A nanobody against the toxin Doc

The target is Doc, the toxin of a bacterial toxin-antitoxin pair, here from a member of the Terrabacteria group. The site spans helical surface and neighbouring loops, and the binder is a 115-residue nanobody.

Target sequence, possibly one domain of the protein: MIYLTLDELVHVAERTLGGKVEVRDYGLLEAAVARPRASVFGGDAYPDLKAKTAALLHSLARNHALVDGNKRLALAATIAFLGVNGRRLTFSNDEAYDFIIAVATGDLDDVAAIAARIRDSIEPR

Starting nanobody: QLQLVESGGGLVQAGGSMRLSCAASRNIAVDIVGWHRQAPGKQRELVAKIEGGSTDYADSVKGRFTISRDNTKNTVYLQMNSLKVEDTAVYYCAAHDSSTQKLYWGQGTQVTVSS

Computed backbone of the complex, before any changes:
């Protein structure tokens, strides 16, 4: 399991947003990148790649760490995290947009449900 | 900041039931929330936890205790049935804030089970 660092997440944001990254709260970015590794009450909170990816996506899409571009970062970071772990998303552009919007609005708010959607939409790269 | 306040503890006869409440100062639907207990002379132990629709229980309470959540009241419950003297402890609510990754604890509520 390969995890993104805060620096790598910021790099993803810079590439995704064309260098126009305005961070409202770096602590929220740090917490988001740490969430896939969370050990809570003596156990791994997110035990597999799909759950870890869902946790990262949920935090980035919902916590408003950036002034602007949170949804674009959430998608780009999801792709990057899956990619460093040997997987790619199979979503069309429209499916990816709809998925990110559903997470960002809270229509898809349960991390387990987000993980299930990811499971159905990834393949080896 | 997240504040947690436990209530509902007290004295109960063995075989009885009791429901504990953990009221949060904000919505905790996306957080990992757990009930812990500490009996006299023992280490604090996880009793039950909830995240989204997923629950997990310590072996010693499976089938007797149920953790649940009411997101409209920002409250997590622990329903305790078939209580035993060994369930006597201070019960603590804890929440792991998904946004900040910080852990918060309530002050605890005493549960005493008499034979």
């Amino acid at each position: 399991m390969i995890y993104l660092t805060l620096d790598e997440l910021v790099h993803v944001a810079e590439r995704t947003l064309g260098g126009k990254v305005e961070v409202r709260d770096y602590g929220l970015l740090e917490a988001a990148v740490a969430r896939p590794r969370a050990s809570v009450f003596g156990g791994d909170a997110y035990p597999d790649l799909k759950a870890k990816t869902a946790a990262l996506l949920h935090s980035l899409a919902r916590n408003h760490a950036l002034v602007d571009g949170n949804k674009r970062l959430a998608l780009a970071a999801t792709i990057a995290f899956l990619g460093v772990n040997g997987r790619r998303l199979t979503f069309s552009n429209d499916e990816a947009y709809d998925f990110i919007i559903a997470v960002a609005t809270g229509d898809l708010d349960d991390v387990a449900a987000i993980a299930a959607r990811i499971r159905d939409s990834i393949e080896p790269r | 900041q997240l504040q947690l306040v436990e209530s509902g503890g007290g004295l109960v006869q063995a075989g009885g039931s009791m429901r504990l409440s953990c009221a949060a100062s904000r919505n905790i639907a996306v957080d990992i929330v757990g009930w812990h207990r500490q009996a006299p002379g023992k280490q604090r132990e996880l009793v039950a936890k909830i995240e989204g629709g997923s629950t997990d229980y310590a072996d010693s309470v499976k089938g007797r205790f149920t953790i649940s959540r009411d997101n409209t009241k920002n409250t997590v419950y622990l329903q305790m049935n078939s209580l035993k003297v060994e369930d006597t402890a201070v019960y603590y609510c804890a929440a792991h804030d998904s946004s900040t990754q910080k852990l918060y604890w309530g002050q605890g509520t005493q549960v005493t089970v008499s034979s």

The structures and binding effects all come from prediction, so they are plausible estimates and not measurements. Residues are numbered sequentially along each chain, without an antibody numbering scheme.

In the starting model, Doc's loop residue F41 is surrounded by the nanobody's I32, H36, L46, K49, A94 and L103, while the adjacent V40 meets the nanobody's I32 and H96. Further out, the nanobody's V30 rests on Doc's H58, its E51 reaches Doc's Y46, and its Q101 lies against Doc's A31 and R35. Every mutation is made in the nanobody, on the current lead, which at first is this starting design.

E51I replaces the CDR2 glutamate that hydrogen-bonds to Doc's Y46. It is predicted to be strongly deleterious. The model no longer places the nanobody reliably, so there are no new contacts to read, but isoleucine cannot accept a hydrogen bond from a tyrosine, and that is the likely cost.

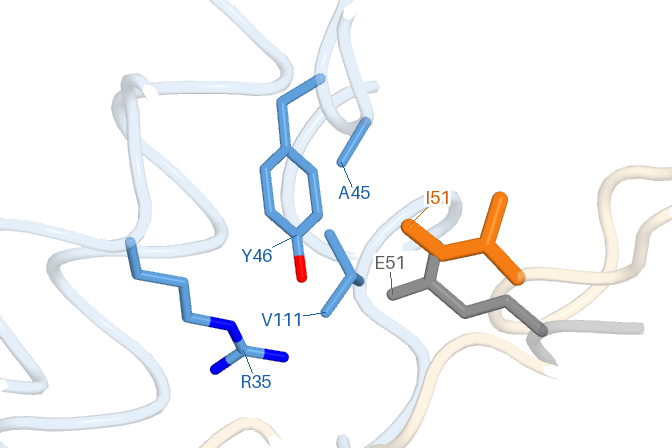
E51I, with the old side chain in gray, the new one in orange, and Doc's R35, A45, Y46 and V111 in blue. These views use one predicted model apiece and draw its polar contacts as dashes; the text counts only contacts that most of the models share.

H96I changes a CDR3 histidine that lies against Doc's V40. The variant ranks far lower than the current lead, and its docking is uncertain. Isoleucine is ordinarily a good partner for valine, which suggests that histidine's flat shape or polarity matters more here than hydrophobicity.

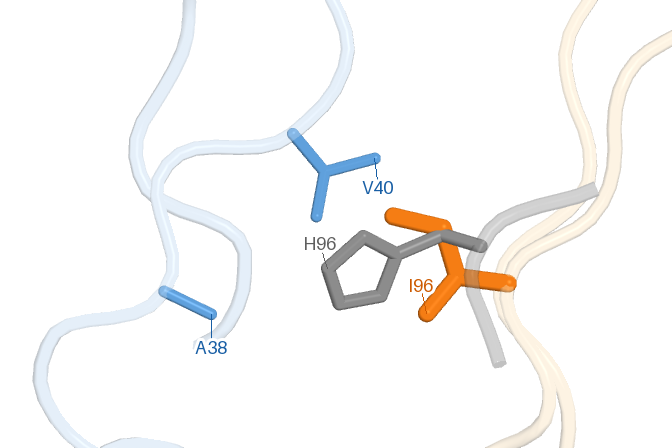
H96I beside Doc's A38 and V40.

A94L enlarges the alanine at the base of CDR3, whose methyl group touches Doc's F41. This is expected to hurt a great deal. No dependable binding geometry emerges, probably because leucine takes up space that the phenyl ring needs.

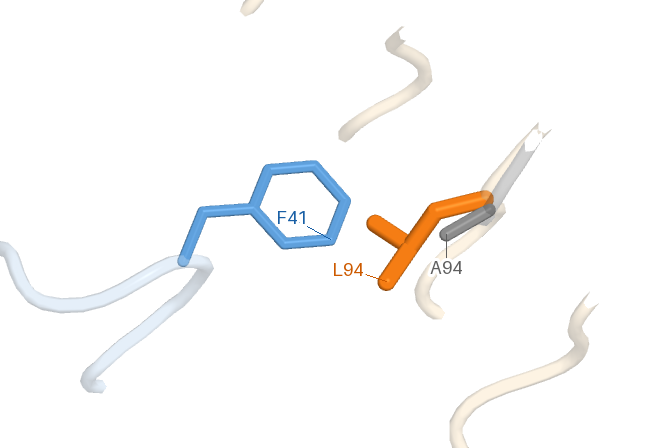
A94L, laid onto the earlier design's pose, with Doc's F41.

L103I swaps another CDR3 neighbour of Doc's F41 for its isomer. It comes out behind in the prediction. The placement of the nanobody is too uncertain to show why so conservative a change matters.

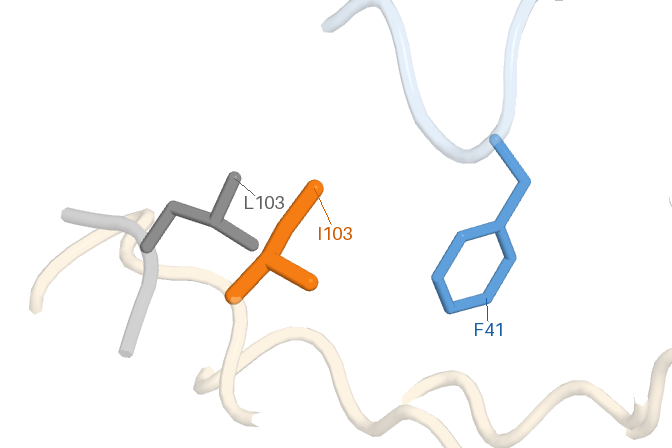
L103I next to Doc's F41.

S98F puts an aromatic ring on a CDR3 position where serine only grazes Doc's R35 and S59. The modelled interaction gets much stronger, and this variant becomes the current lead. F98 lies against Doc's R35, H58, S59 and R62. These are polar residues, but arginine and histidine offer broad, flat surfaces to a ring, and phenylalanine probably fills space that serine leaves empty.

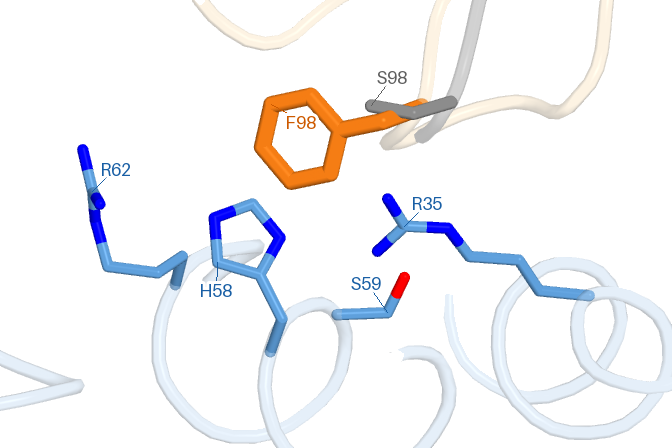
S98F among Doc's R35, H58, S59 and R62.

Q101S shortens the CDR3 glutamine that lies along Doc's helical residues A31 and R35. It ranks far below the current lead, with no well-defined complex. Serine is presumably too short to cover that stretch of helix.

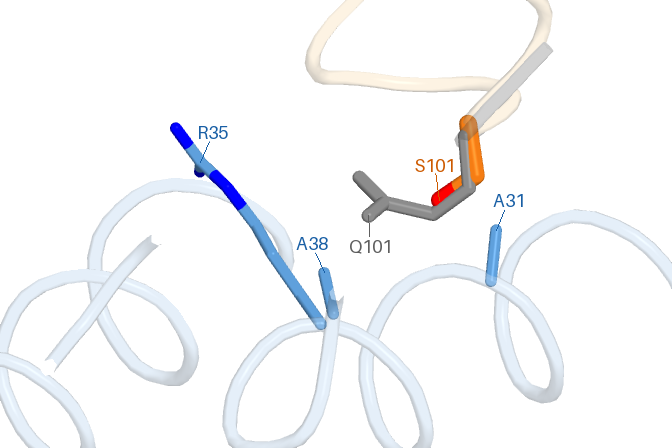
Q101S with Doc's A31, R35 and A38.

L103V trims the leucine that contacts Doc's F41. The mutation is predicted to be deleterious. Valine only brushes the ring, so it may give up hydrophobic contact while offering nothing in exchange.

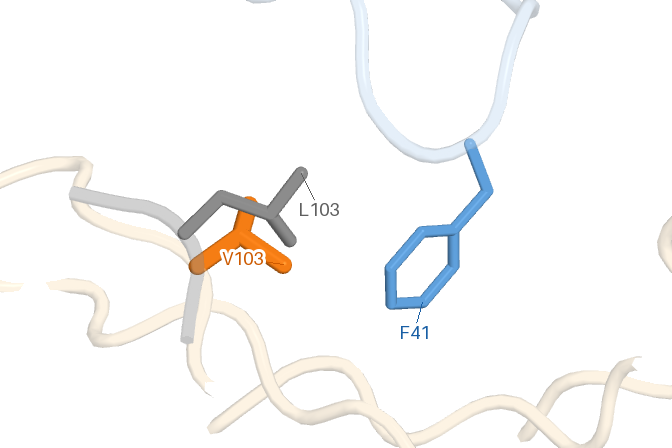
L103V and Doc's F41.

E51V puts a small, branched hydrocarbon in place of the glutamate bonded to Doc's Y46. It comes out far behind in the prediction, and the model cannot settle on an orientation. As with isoleucine, loss of the carboxylate is the simplest explanation.

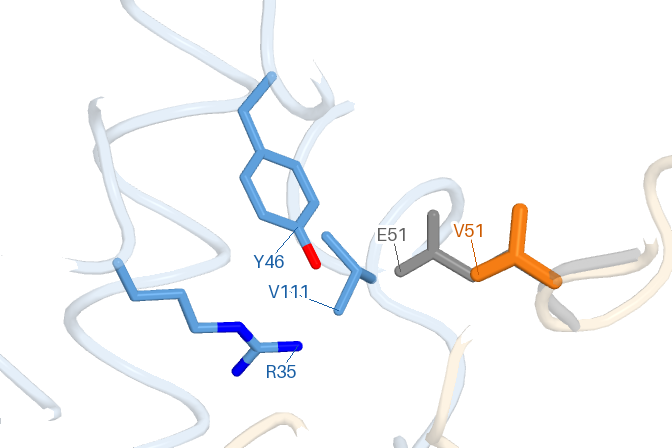
E51V, superimposed on the earlier design's pose, with Doc's R35, Y46 and V111.

I32T alters the CDR1 residue that touches both V40 and F41 of Doc. It is expected to hurt badly. There is no trustworthy complex to inspect, but threonine keeps the branching while being shorter and more polar, which probably suits these two hydrophobic side chains poorly.

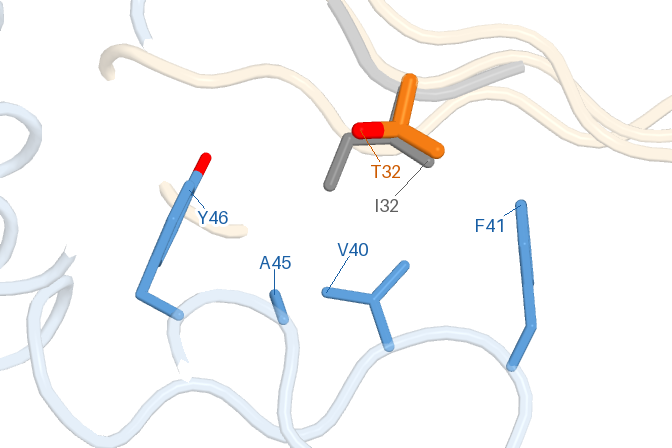
I32T, laid onto the earlier design's pose, with Doc's V40, F41, A45 and Y46.

G53T+T100Y changes two loops at once. G53 in CDR2 scarcely reaches Doc's D110, and T100 in CDR3 makes only glancing contact with Doc's L28 and A31. The pair is predicted to be beneficial, and both join S98F in the current lead. T53 hydrogen-bonds to Doc's D110 through both backbone and side chain, while Y100 hydrogen-bonds to Doc's D25 and lies over D25, G27 and L28. Each places a hydroxyl near an aspartate, a sensible pairing, but this variant cannot divide the credit between them.

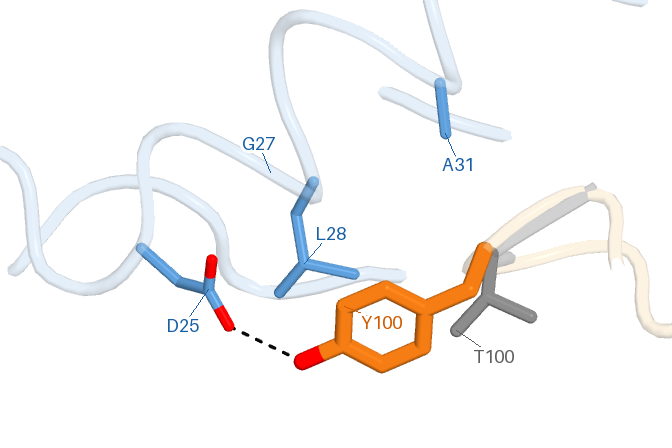
T100Y with Doc's D25, G27, L28 and A31.

F98L removes the ring that, in the current lead, rests against Doc's H58, S59 and R62. The modelled interaction gets much weaker. Leucine contacts only Doc's R35, and its neighbours loosen too: Y100 no longer lies against Doc's D25 and G27, and Q101 comes off Doc's R35. The large, flat ring seems to help seat this whole stretch of CDR3 in a way that neither leucine nor serine can.

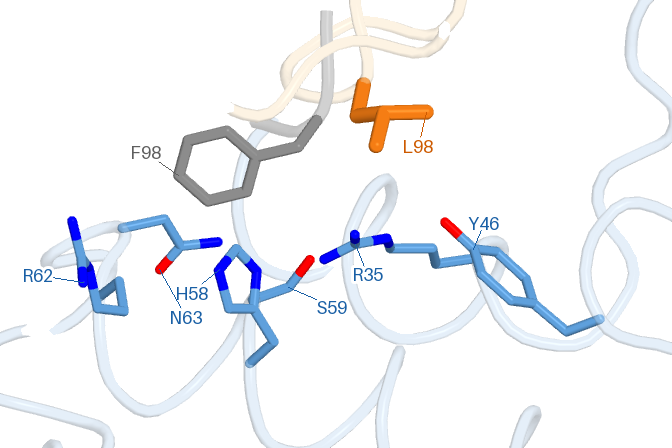
F98L among Doc's R35, Y46, H58, S59, R62 and N63.

T53V exchanges a hydroxyl for a methyl on the threonine that hydrogen-bonds to Doc's D110. The variant ranks lower. Valine hardly meets the aspartate, and the backbone hydrogen bond goes along with the side-chain one. Because the two residues are nearly the same shape, this argues that the T53 hydroxyl contributes, though it leaves the value of Y100 open.

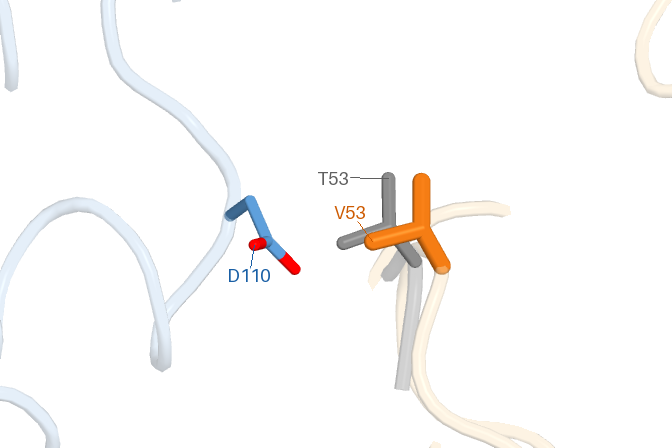
T53V beside Doc's D110.

L103T puts a small polar residue in place of the leucine against Doc's F41. It comes out ahead in the prediction and is carried into the current lead. T103 only skims F41, while F98 leaves Doc's H58, S59 and R62 and takes up contact with Doc's V40 and Y46. The local contacts do not explain the gain, since valine also skims F41 and ranks lower than leucine, as does isoleucine. Threonine's polarity may favor a different seating of CDR3, but that is an inference.

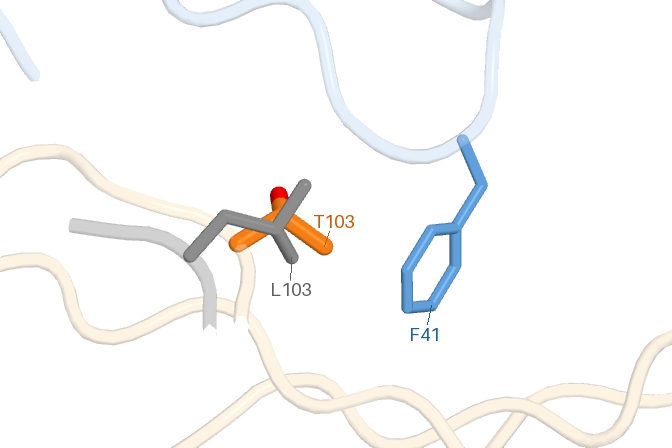
L103T next to Doc's F41.

G34Y adds a large aromatic side chain in CDR1, where glycine makes marginal contact with Doc's F41. It is predicted to be highly deleterious, and the nanobody has no convincing placement. The absence of a side chain here probably helps make room for F41, and tyrosine would fill that room.

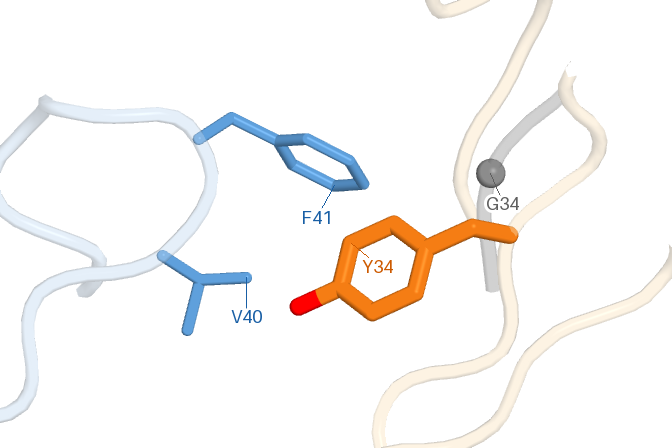
G34Y with Doc's V40 and F41.

E51K reverses the charge of a glutamate that, in the current lead, forms a salt bridge with Doc's R35 as well as touching and hydrogen-bonding to Y46. The variant ranks far lower. Lysine finds a hydrogen bond to the backbone of Doc's A45, but the glutamate's interactions are gone, as are the hydrogen bonds from T53 to Doc's D110. A positive charge near the arginine is probably unfavorable, and together with the isoleucine and valine variants this points to a need for the acid.

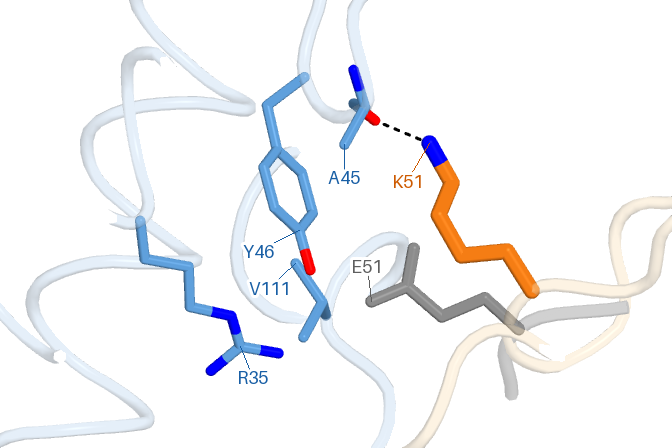
E51K with Doc's R35, A45, Y46 and V111.

G34S gives the glycine at the edge of Doc's F41 a small polar side chain. The modelled interaction becomes much weaker. Serine does touch F41, but the nanobody's L46 and K49 lose their hold on the ring. Even this small addition appears to displace F41 from its pocket, so a new contact can cost more than it brings.

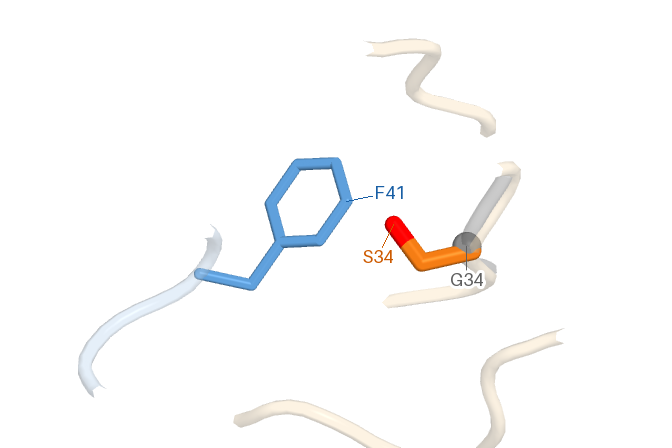
G34S beside Doc's F41.

K49W replaces a CDR2 lysine that flanks Doc's F41. It is expected to hurt. Tryptophan still touches the ring, so the contacts give no clear reason, though a flexible lysine chain may line the pocket more easily than a rigid indole.

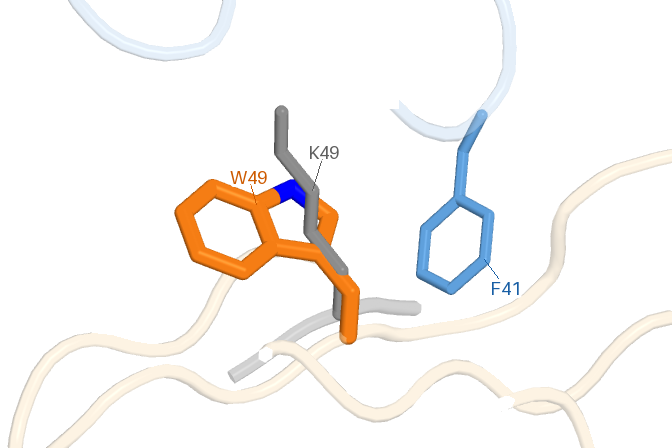
K49W and Doc's F41.

H96F exchanges the histidine against Doc's V40 for a slightly larger, nonpolar ring. It comes out far behind in the prediction. The contact with V40 persists, which leaves the loss unexplained. With isoleucine also ranking far lower, histidine's particular size or its polar nitrogens may be what this position needs.

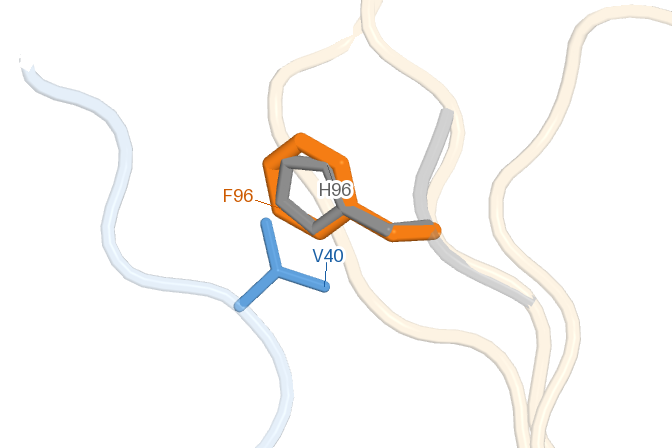
H96F next to Doc's V40.

The best design of the series is G53T+S98F+T100Y+L103T, which ranks far higher than the start and has a confidently predicted interface.

Its sequence: QLQLVESGGGLVQAGGSMRLSCAASRNIAVDIVGWHRQAPGKQRELVAKIEGTSTDYADSVKGRFTISRDNTKNTVYLQMNSLKVEDTAVYYCAAHDFSYQKTYWGQGTQVTVSS

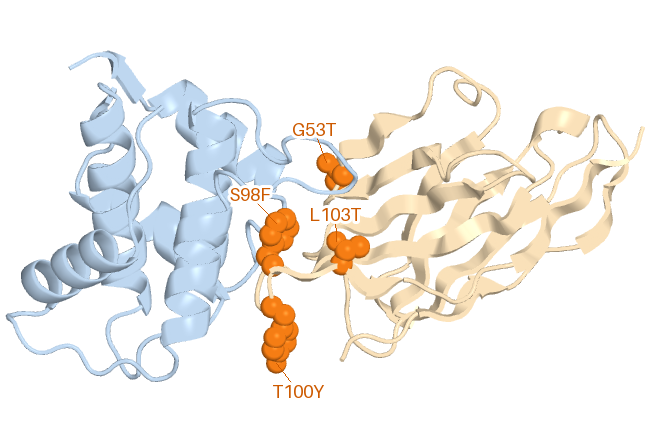
The whole final complex, with Doc in pale blue, the nanobody in pale orange, and the side chains that differ from the start as orange spheres.

What the predictions favor against Doc is, first, a close-fitting pocket for its V40 and F41. The nanobody builds this from I32, K49, A94, H96 and the framework residues H36 and L46. It does best with a hydrophobic isoleucine at 32, histidine at 96 and lysine at 49, and with G34 and A94 kept small. Added bulk around this pocket is the main thing to avoid. At 103, threonine is preferred to the aliphatic residues tried, despite making little contact with F41.

Around the pocket, the predictions favor glutamate at nanobody position 51 for Doc's R35 and Y46, a hydroxyl at 53 for Doc's D110, and an aromatic ring at 98, which in the final model lies against Doc's R35, V40 and Y46. Position 101 appears to need the reach of glutamine to meet Doc's A31, while Y100 is retained without having been tested alone. Making 51 or 53 hydrophobic, putting a positive charge at 51, or shrinking 98 or 101 is expected to weaken binding.